Engineer: The target is a spore coat protein from Paenibacillus: MSDANQNSNEQSDFTKSNEDATQPVHLTQGEINALQKAILFLKFECEETESLLYSGSPLLNSVLEKVRDVSAFGEYAKELHSRPNEHAERFMRTKLERSYAEEIAPRERTEDQKIDILTSCMYPYPVK

The starting antibody Fv is: VH: QVQLTESGPGLVAPSQSLSITCTVSGFSFSKSMMHWVRQPPGKGLEWLVVIDKNGYAAYNSALKSRLSISKDNSKSQVFLKMNSLQTDDTAMYYCARLGSKNYWGQGTTLTVSS VL: DIELTQSPATLSVTPGDSVSLSCRASQSINAYLHWYQQKSHESPRLLIKYASELESGIPSRFSGSGSGTDFTLSINSVETEDFGMYFCQQSLQVQATFGGGTKLEIK

Predicted starting complex, target first:
Amino acid sequence: MSDANQNSNEQSDFTKSNEDATQPVHLTQGEINALQKAILFLKFECEETESLLYSGSPLLNSVLEKVRDVSAFGEYAKELHSRPNEHAERFMRTKLERSYAEEIAPRERTEDQKIDILTSCMYPYPVK
Amino acid sequence: QVQLTESGPGLVAPSQSLSITCTVSGFSFSKSMMHWVRQPPGKGLEWLVVIDKNGYAAYNSALKSRLSISKDNSKSQVFLKMNSLQTDDTAMYYCARLGSKNYWGQGTTLTVSS
Amino acid sequence: DIELTQSPATLSVTPGDSVSLSCRASQSINAYLHWYQQKSHESPRLLIKYASELESGIPSRFSGSGSGTDFTLSINSVETEDFGMYFCQQSLQVQATFGGGTKLEIK
Repeated sequence: MSDANQNSNEQSDFTKSNEDATQPVHLTQGEINALQKAILFLKFECEETESLLYSGSPLLNSVLEKVRDVSAFGEYAKELHSRPNEHAERFMRTKLERSYAEEIAPRERTEDQKIDILTSCMYPYPVK
Repeated sequence: QVQLTESGPGLVAPSQSLSITCTVSGFSFSKSMMHWVRQPPGKGLEWLVVIDKNGYAAYNSALKSRLSISKDNSKSQVFLKMNSLQTDDTAMYYCARLGSKNYWGQGTTLTVSS
Repeated sequence: DIELTQSPATLSVTPGDSVSLSCRASQSINAYLHWYQQKSHESPRLLIKYASELESGIPSRFSGSGSGTDFTLSINSVETEDFGMYFCQQSLQVQATFGGGTKLEIK
């Protein structure tokens, strides 16, 4: 990759393509629904503590937000998700407590750190 | 300042089709979910159909074979079509925005009679 | 399909009485239950949203409670303007369902 000759039109475009770049994907409403259901299952129905690797993922939370924005009745879903879900929160708190207890070398966490973890895992629902 | 106004034929013979228009002002129509709800004389409210901002619809399951909904964002209008009308389809027909911003039209009466 | 059953069908009261209207859902709807008032020859008017949140401009004598399957609309000291029909509506599903209504009438 030379700076000058590969920077005719193609090199300058490709030089920027790896920073925060998005790739378009064409999904049906059925595929969008399946993706949302899979993420929500990992968060709020899967009891295995390994699911927490995905439940707290900022990238999967971003995917969930983006697909909801284009899904059928996505604004309706946003309204439902904007309200607390006591059952989902109890489920997630229990799963997190089991994960902490399973750690071979328990870490000390501040209350703020625990709240941050819970908040990321609970998306799209608010905490408390 | 919000206004929802239904306009329809008033009187229709059995077996024919209904077309009703709701014209909206005072809120962002293109970003809103719009509902149709009917009320037979002296009876309760019956939800019919909803259309989302992107044109996806959900229908009352008992009536879905006879209903269709569409909209025109440029005119801020939502349209209800109902086929195979019978006398028990006689009702007041409302368009509405349901949810945190809750608005109803005044309704338009449909009478299905010979 | 979520069914909403309202009871009683009719309540006859004297102005000044306090009353409670019931709405029961066929399955849990969390707090996604809303109450409407409809006076003769008028469109429905939202009173209470999300089971207990009073809509702006609605008098504080109206209140709502409940969660899950059992919901109550309460009117403290009924006024003459309160007579009419009352409907509950669920929004857990996009396919909305209304209850059959309770008529509040003067005794």

Where do they meet?

Analyst: Mainly along target residues 70 to 86, a stretch of helix and loop. The heavy chain covers target F73 and reaches Q29, A72 and E75, the light chain meets L80 and R83, and both touch Y76 and E79. Numbering is sequential along each chain. All structures and binding outcomes here are computed, not measured.

Engineer: Do heavy-chain D52A and N54V with light-chain N30K reduce affinity?

Analyst: Yes, predicted affinity falls sharply, and no reliable pose emerges. Heavy-chain D52 packs against target F73 and hydrogen-bonds to its backbone, a bond alanine's side chain cannot make. The two asparagines only graze target V70 and P84, so D52A is the likeliest cause, though it is not isolated.

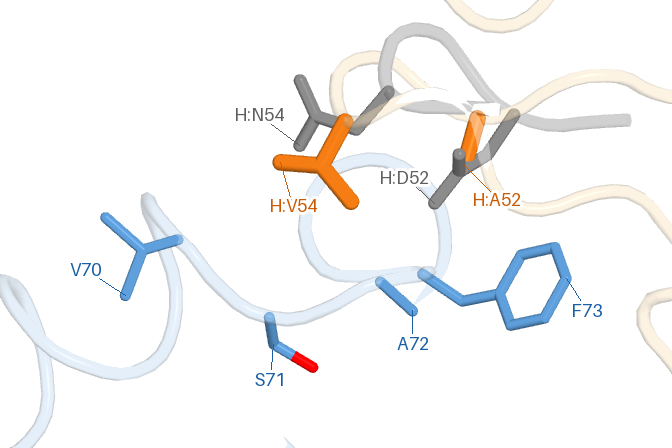
Heavy-chain D52A and N54V near target V70 and F73, with old side chains gray, new ones orange and target residues blue. Each close-up shows one of several predicted models, with close polar atoms joined by dashes; a bond that most other predictions lack is treated as absent in the text.

Engineer: What consequence do heavy-chain D52H and light-chain S91G have?

Analyst: Modelled binding becomes much weaker, with no dependable pose. Histidine may be too bulky for the aspartate's place against target F73. Light-chain S91 bonds to target Y76 through its backbone, which glycine retains but makes more flexible.

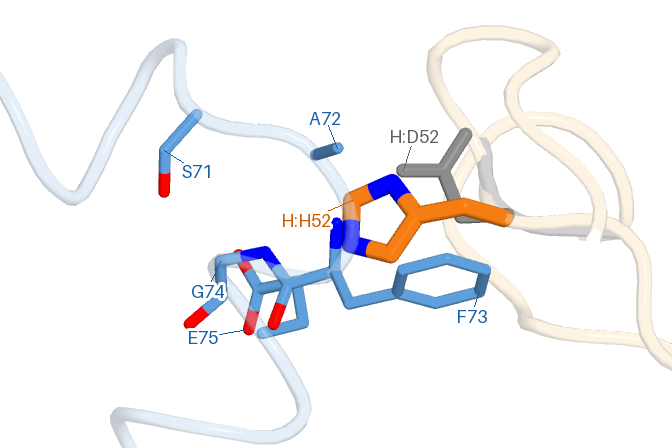
Heavy-chain D52H overlaid on the lead's pose, near target F73 and E75.

Engineer: Would you expect light-chain L92S and V94D to help engage the target?

Analyst: No, they should hinder it badly, and the complex cannot be placed with confidence. Light-chain L92 only brushes the target, but V94 nestles against target F73 and Y76. Burying a charge beside those rings is probably costly.

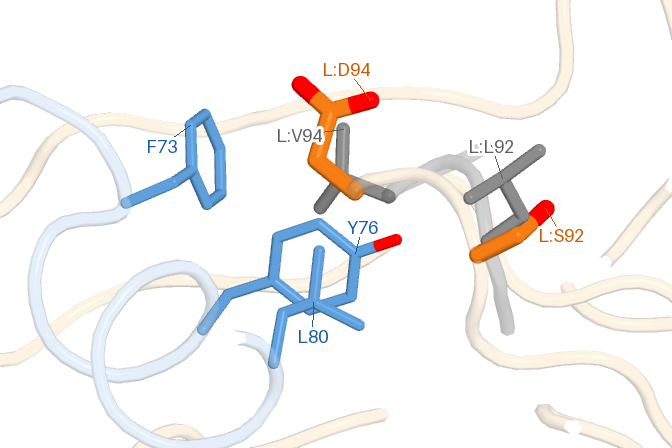
Light-chain V94D and L92S near target F73, Y76 and L80.

Engineer: Do heavy-chain A57Y and A58W lower affinity?

Analyst: Yes, predicted affinity drops steeply, leaving no trustworthy pose. Heavy-chain A58 rests on target F73 and A57 lies at its edge, so two large aromatics may simply not fit.

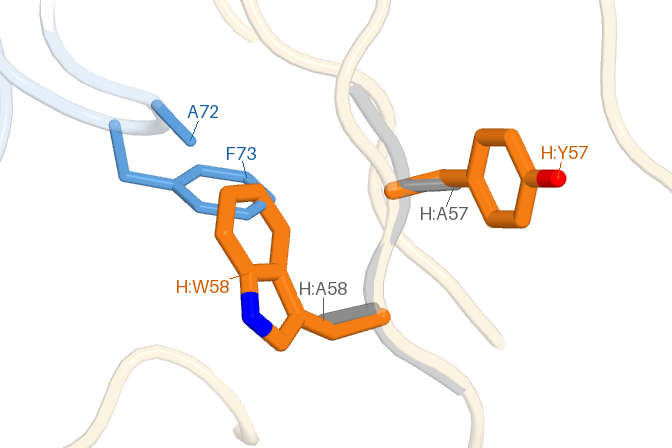
Heavy-chain A58W and A57Y overlaid on the lead's pose, near target A72 and F73.

Engineer: What do heavy-chain D52Y with light-chain Y32L and L92I do to binding?

Analyst: It is predicted to become far weaker, with no settled pose. Tyrosine replaces the compact aspartate at target F73, while leucine cannot reproduce the hydrogen bond from light-chain Y32 to the target L80 backbone. The three effects cannot be separated.

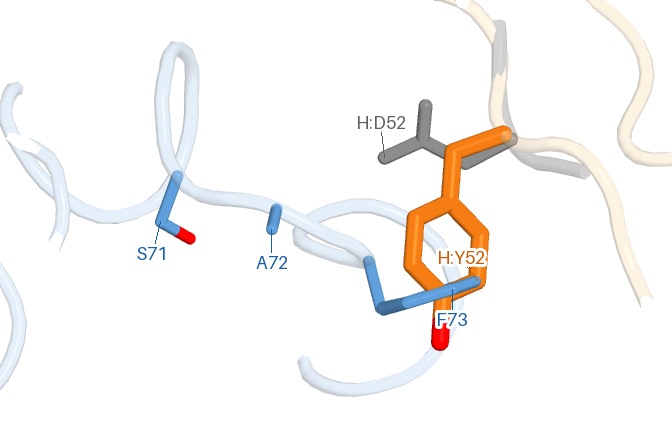
Heavy-chain D52Y overlaid on the lead's pose, near target A72 and F73.

Engineer: Should heavy-chain K53H and N54Q help?

Analyst: Yes, they should help in the model, and this candidate becomes the current lead. Heavy-chain H53 gives up lysine's salt bridge and only skims target E75. However, Q54 hydrogen-bonds to the target S71 backbone, where asparagine merely grazed V70. Glutamine's extra carbon plausibly supplies the reach.

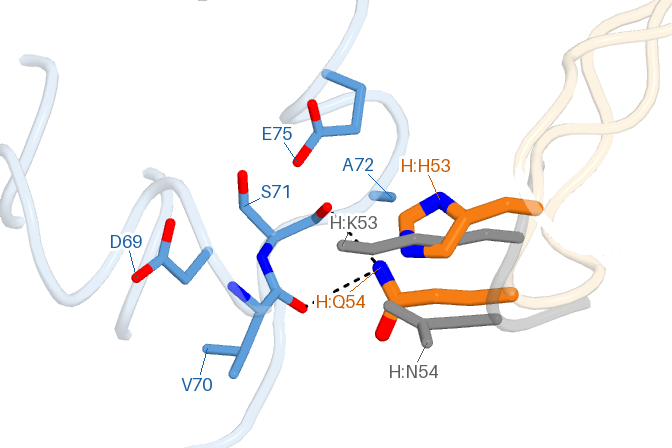
Heavy-chain N54Q and K53H near target V70, S71 and E75.

Engineer: Do heavy-chain M33F and Y56R with light-chain Q93S reduce affinity?

Analyst: Yes, computed affinity falls heavily, and the pose is uncertain. Flexible heavy-chain M33 fits against target F73 and Y76, where a rigid ring may clash. Heavy-chain Y56 covers target Q29 and A72 and bonds to Q29, which arginine may imitate poorly. Light-chain Q93 bonds to target Y76 through its backbone, so its side chain's role is unclear.

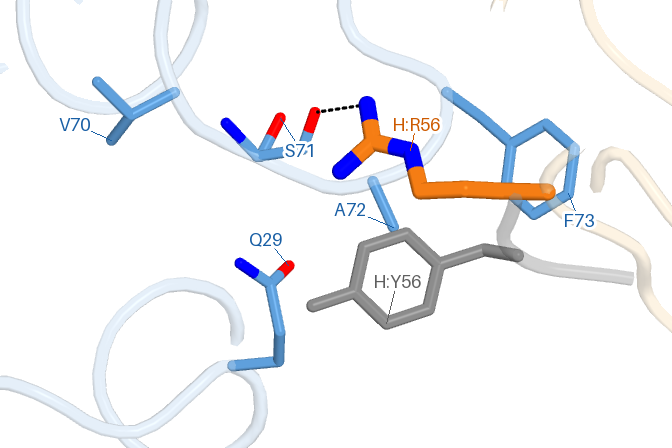
Heavy-chain Y56R near target Q29, A72 and F73.

Engineer: What follows from heavy-chain D52F and light-chain V94F?

Analyst: Predicted binding becomes much weaker, without a credible pose. Both original residues already touch target F73, so added rings probably crowd it. Phenylalanine also cannot supply the aspartate's hydrogen bond.

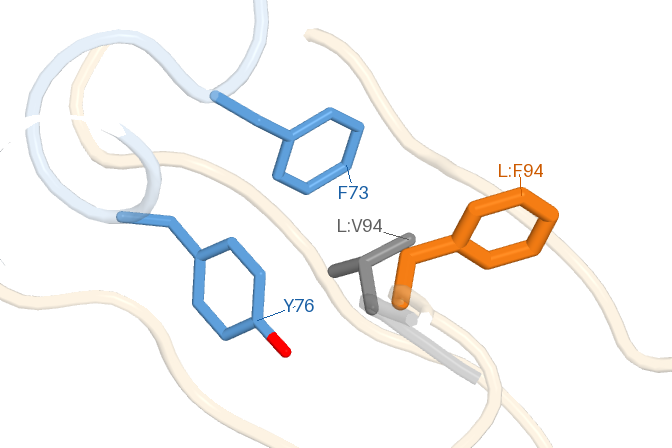
Light-chain V94F overlaid on the lead's pose, near target F73 and Y76.

Engineer: Would you expect light-chain Y32H and L92G to aid engagement?

Analyst: Yes, modelled engagement improves, and both join the current lead. Light-chain H32 loses tyrosine's bond to the target L80 backbone but lies against both L80 and R83. Light-chain G92 gains a backbone hydrogen bond to target Y76, which leucine hardly touched. Smaller residues may let these loops settle closer.

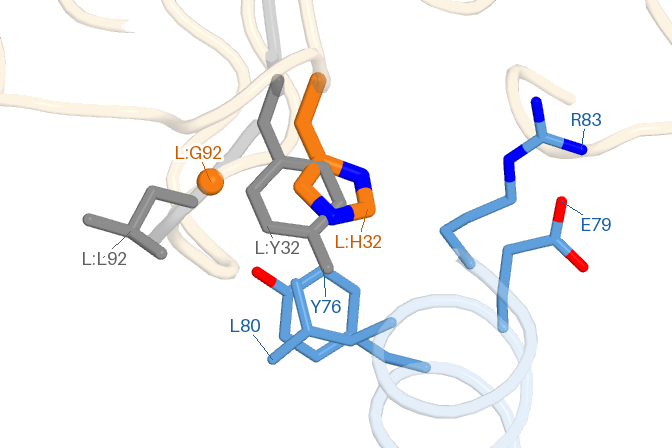
Light-chain Y32H and L92G near target Y76, L80 and R83.

Engineer: Do light-chain G92P and V94I cost affinity?

Analyst: Yes, predicted affinity decreases. Light-chain I94 keeps valine's packing on target F73 and Y76, but P92 loses the backbone bond to Y76. Proline's constrained backbone may be unable to adopt glycine's shape.

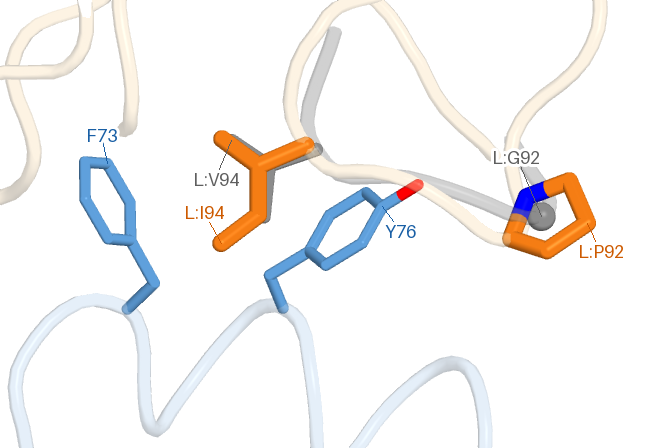
Light-chain V94I and G92P near target F73 and Y76.

Engineer: How do heavy-chain D52T with light-chain H32K and Y50P affect binding?

Analyst: It becomes far weaker in the prediction, with no reliable pose. Threonine may miss the aspartate's bond to target F73, and lysine puts positive charge near target R83. Proline removes light-chain Y50, which bonds to target E79 and packs against E79 and R83. Any of these could be responsible.

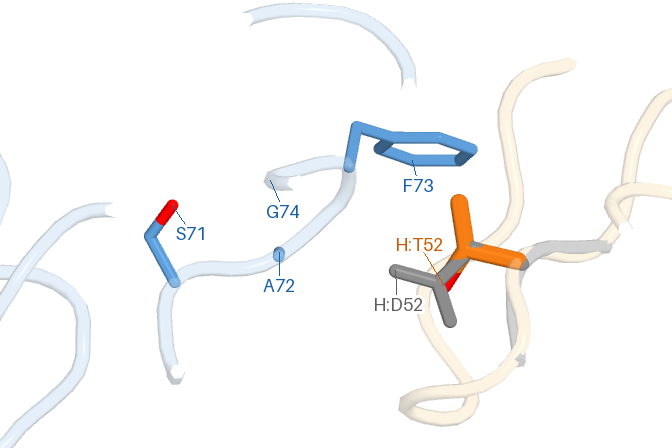
Heavy-chain D52T overlaid on the lead's pose, near target F73 and G74.

Engineer: Should light-chain E53S and G92Y help?

Analyst: No, they are expected to hinder engagement. Light-chain Y92 keeps the backbone bond to target Y76, and light-chain V94 gains one. Serine, however, loses the salt bridge from light-chain E53 to target R83, the more evident explanation.

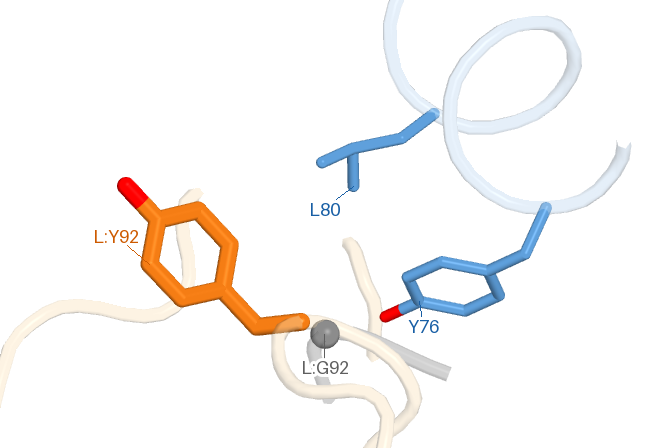
Light-chain G92Y near target Y76 and L80.

Engineer: Do heavy-chain G99R and N102D with light-chain A31L reduce affinity?

Analyst: No, predicted affinity increases, and all three enter the current lead. Neither heavy-chain position holds a steady target contact before or after, and light-chain L31 only begins to brush target R83 and P84. Elsewhere, target E75 gains packing from heavy-chain M33 and a backbone bond from heavy-chain H53, though it also nears the like-charged heavy-chain D52. An indirect shift in the loops is plausible, but the contacts do not identify its cause.

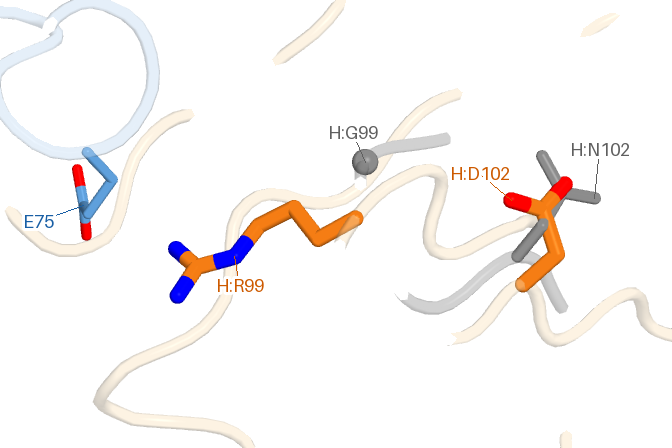
Heavy-chain G99R and N102D with target E75.

Engineer: What consequence do heavy-chain Q54N with light-chain N30S and E53T have?

Analyst: Computed binding becomes much weaker. In the current lead, heavy-chain Q54 bonds to the backbone of target V70 and S71, light-chain N30 bonds to the target P84 backbone, and light-chain E53 pairs with target R83. The shorter replacements lose all these links, probably for lack of reach and, at E53, charge. The backbone bond from heavy-chain H53 to target E75 goes too.

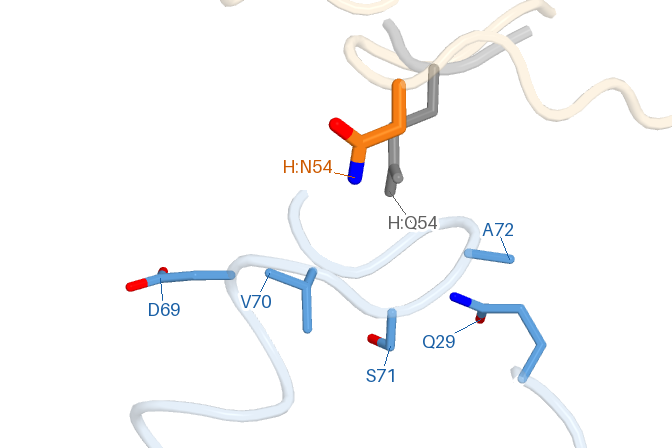
Heavy-chain Q54N near target D69, V70 and S71.

Engineer: Would you expect heavy-chain Y56N and light-chain L31F to help?

Analyst: No, they should hinder engagement greatly. Light-chain F31 packs more fully on target R83 and P84, but light-chain H32 loses a bond to the target L80 backbone that it makes in the current lead. Heavy-chain N56 keeps target A72 and F73 but no longer covers Q29. Either a displaced loop or the missing ring could explain it.

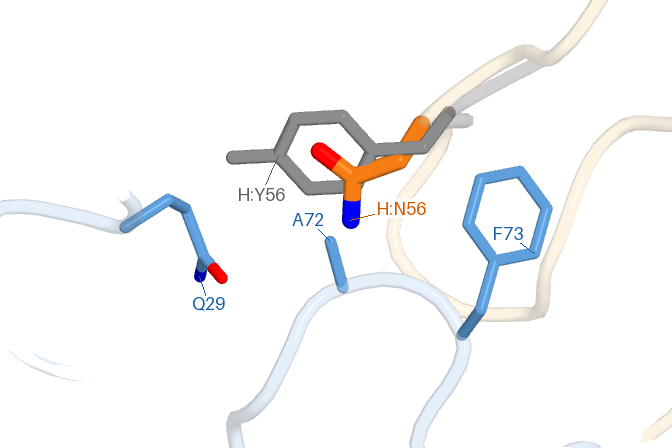
Heavy-chain Y56N near target Q29, A72 and F73.

Engineer: Do heavy-chain R99K and light-chain Y50E lower affinity?

Analyst: Yes, predicted affinity drops sharply. Light-chain E50 still touches target R83 but loses tyrosine's bond and packing with target E79, which may repel it. Heavy-chain K99 now reaches E79, and heavy-chain Y56 bonds to target Q29, yet the recently gained contacts with target E75 disappear.

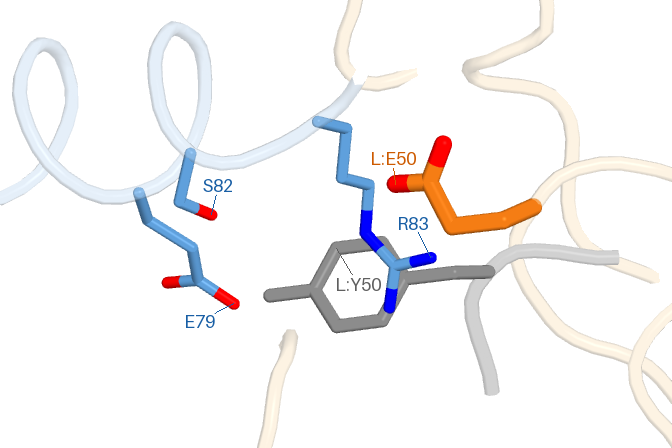
Light-chain Y50E near target E79, S82 and R83.

Engineer: What do heavy-chain L98R with light-chain N30Q and Y50W do?

Analyst: Modelled binding becomes far weaker. Light-chain W50 spreads over target E79, L80 and R83 but lacks the hydrogen bond to E79. Light-chain Q30 bonds to target N85 instead of the P84 backbone, and heavy-chain position 98 remains without a steady contact. Heavy-chain Y56 again bonds to target Q29 while the E75 gains vanish, suggesting a shifted fit that broader packing cannot offset.

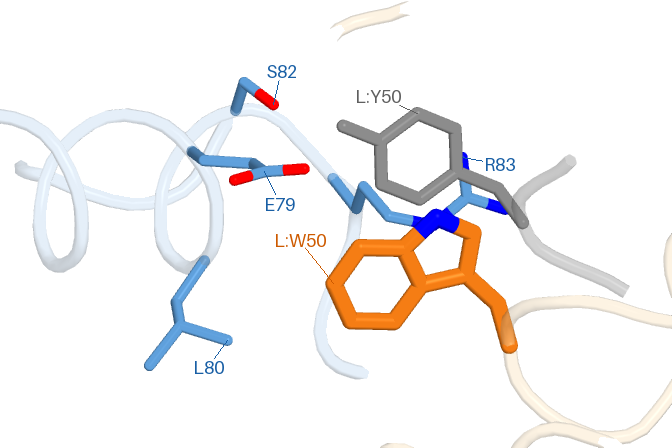
Light-chain Y50W near target E79, L80 and R83.

Engineer: Which design is best overall?

Analyst: The one carrying heavy-chain K53H, N54Q, G99R and N102D with light-chain A31L, Y32H and L92G. It is predicted to bind far better than the start, with a confidently modelled interface.

Its sequence is: VH: QVQLTESGPGLVAPSQSLSITCTVSGFSFSKSMMHWVRQPPGKGLEWLVVIDHQGYAAYNSALKSRLSISKDNSKSQVFLKMNSLQTDDTAMYYCARLRSKDYWGQGTTLTVSS VL: DIELTQSPATLSVTPGDSVSLSCRASQSINLHLHWYQQKSHESPRLLIKYASELESGIPSRFSGSGSGTDFTLSINSVETEDFGMYFCQQSGQVQATFGGGTKLEIK

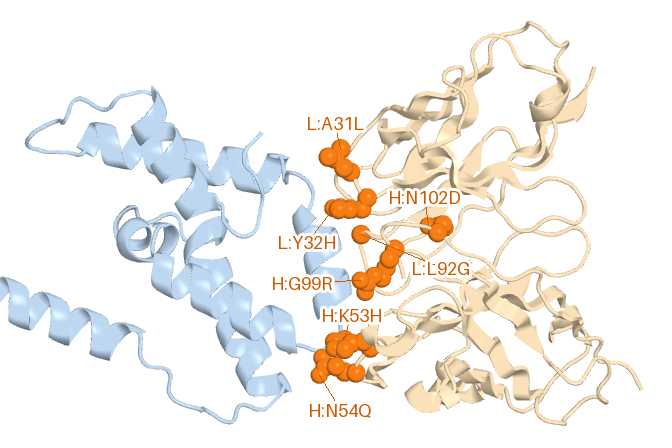
The final complex, with the target pale blue, the binder pale orange and side chains that differ from the start as orange spheres.

Engineer: So what does this target want from a binder?

Analyst: The predictions favor a snug fit around target F73 and Y76, using modest nonpolar side chains at heavy-chain M33, V50 and A58 and light-chain V94. Heavy-chain D52 bonds to the F73 backbone, and light-chain S91, G92 and Q93 hold Y76 through their own backbones.

Around that core, they favor polar groups with the right reach: heavy-chain Q54 for the backbone of target V70 and S71, heavy-chain H53 for target E75, and light-chain N30 and H32 for the backbone of target P84 and L80, respectively. Light-chain E53 supplies the negative charge for target R83. Tyrosine suits heavy-chain position 56, covering target Q29 and A72, and light-chain position 50, where it both packs on and bonds to target E79.

They disfavor replacing heavy-chain D52, crowding target F73 with new rings, charging light-chain position 94, putting proline at light-chain position 92, and giving up the salt bridge to target R83. Since every candidate combines mutations, each preference remains an inference.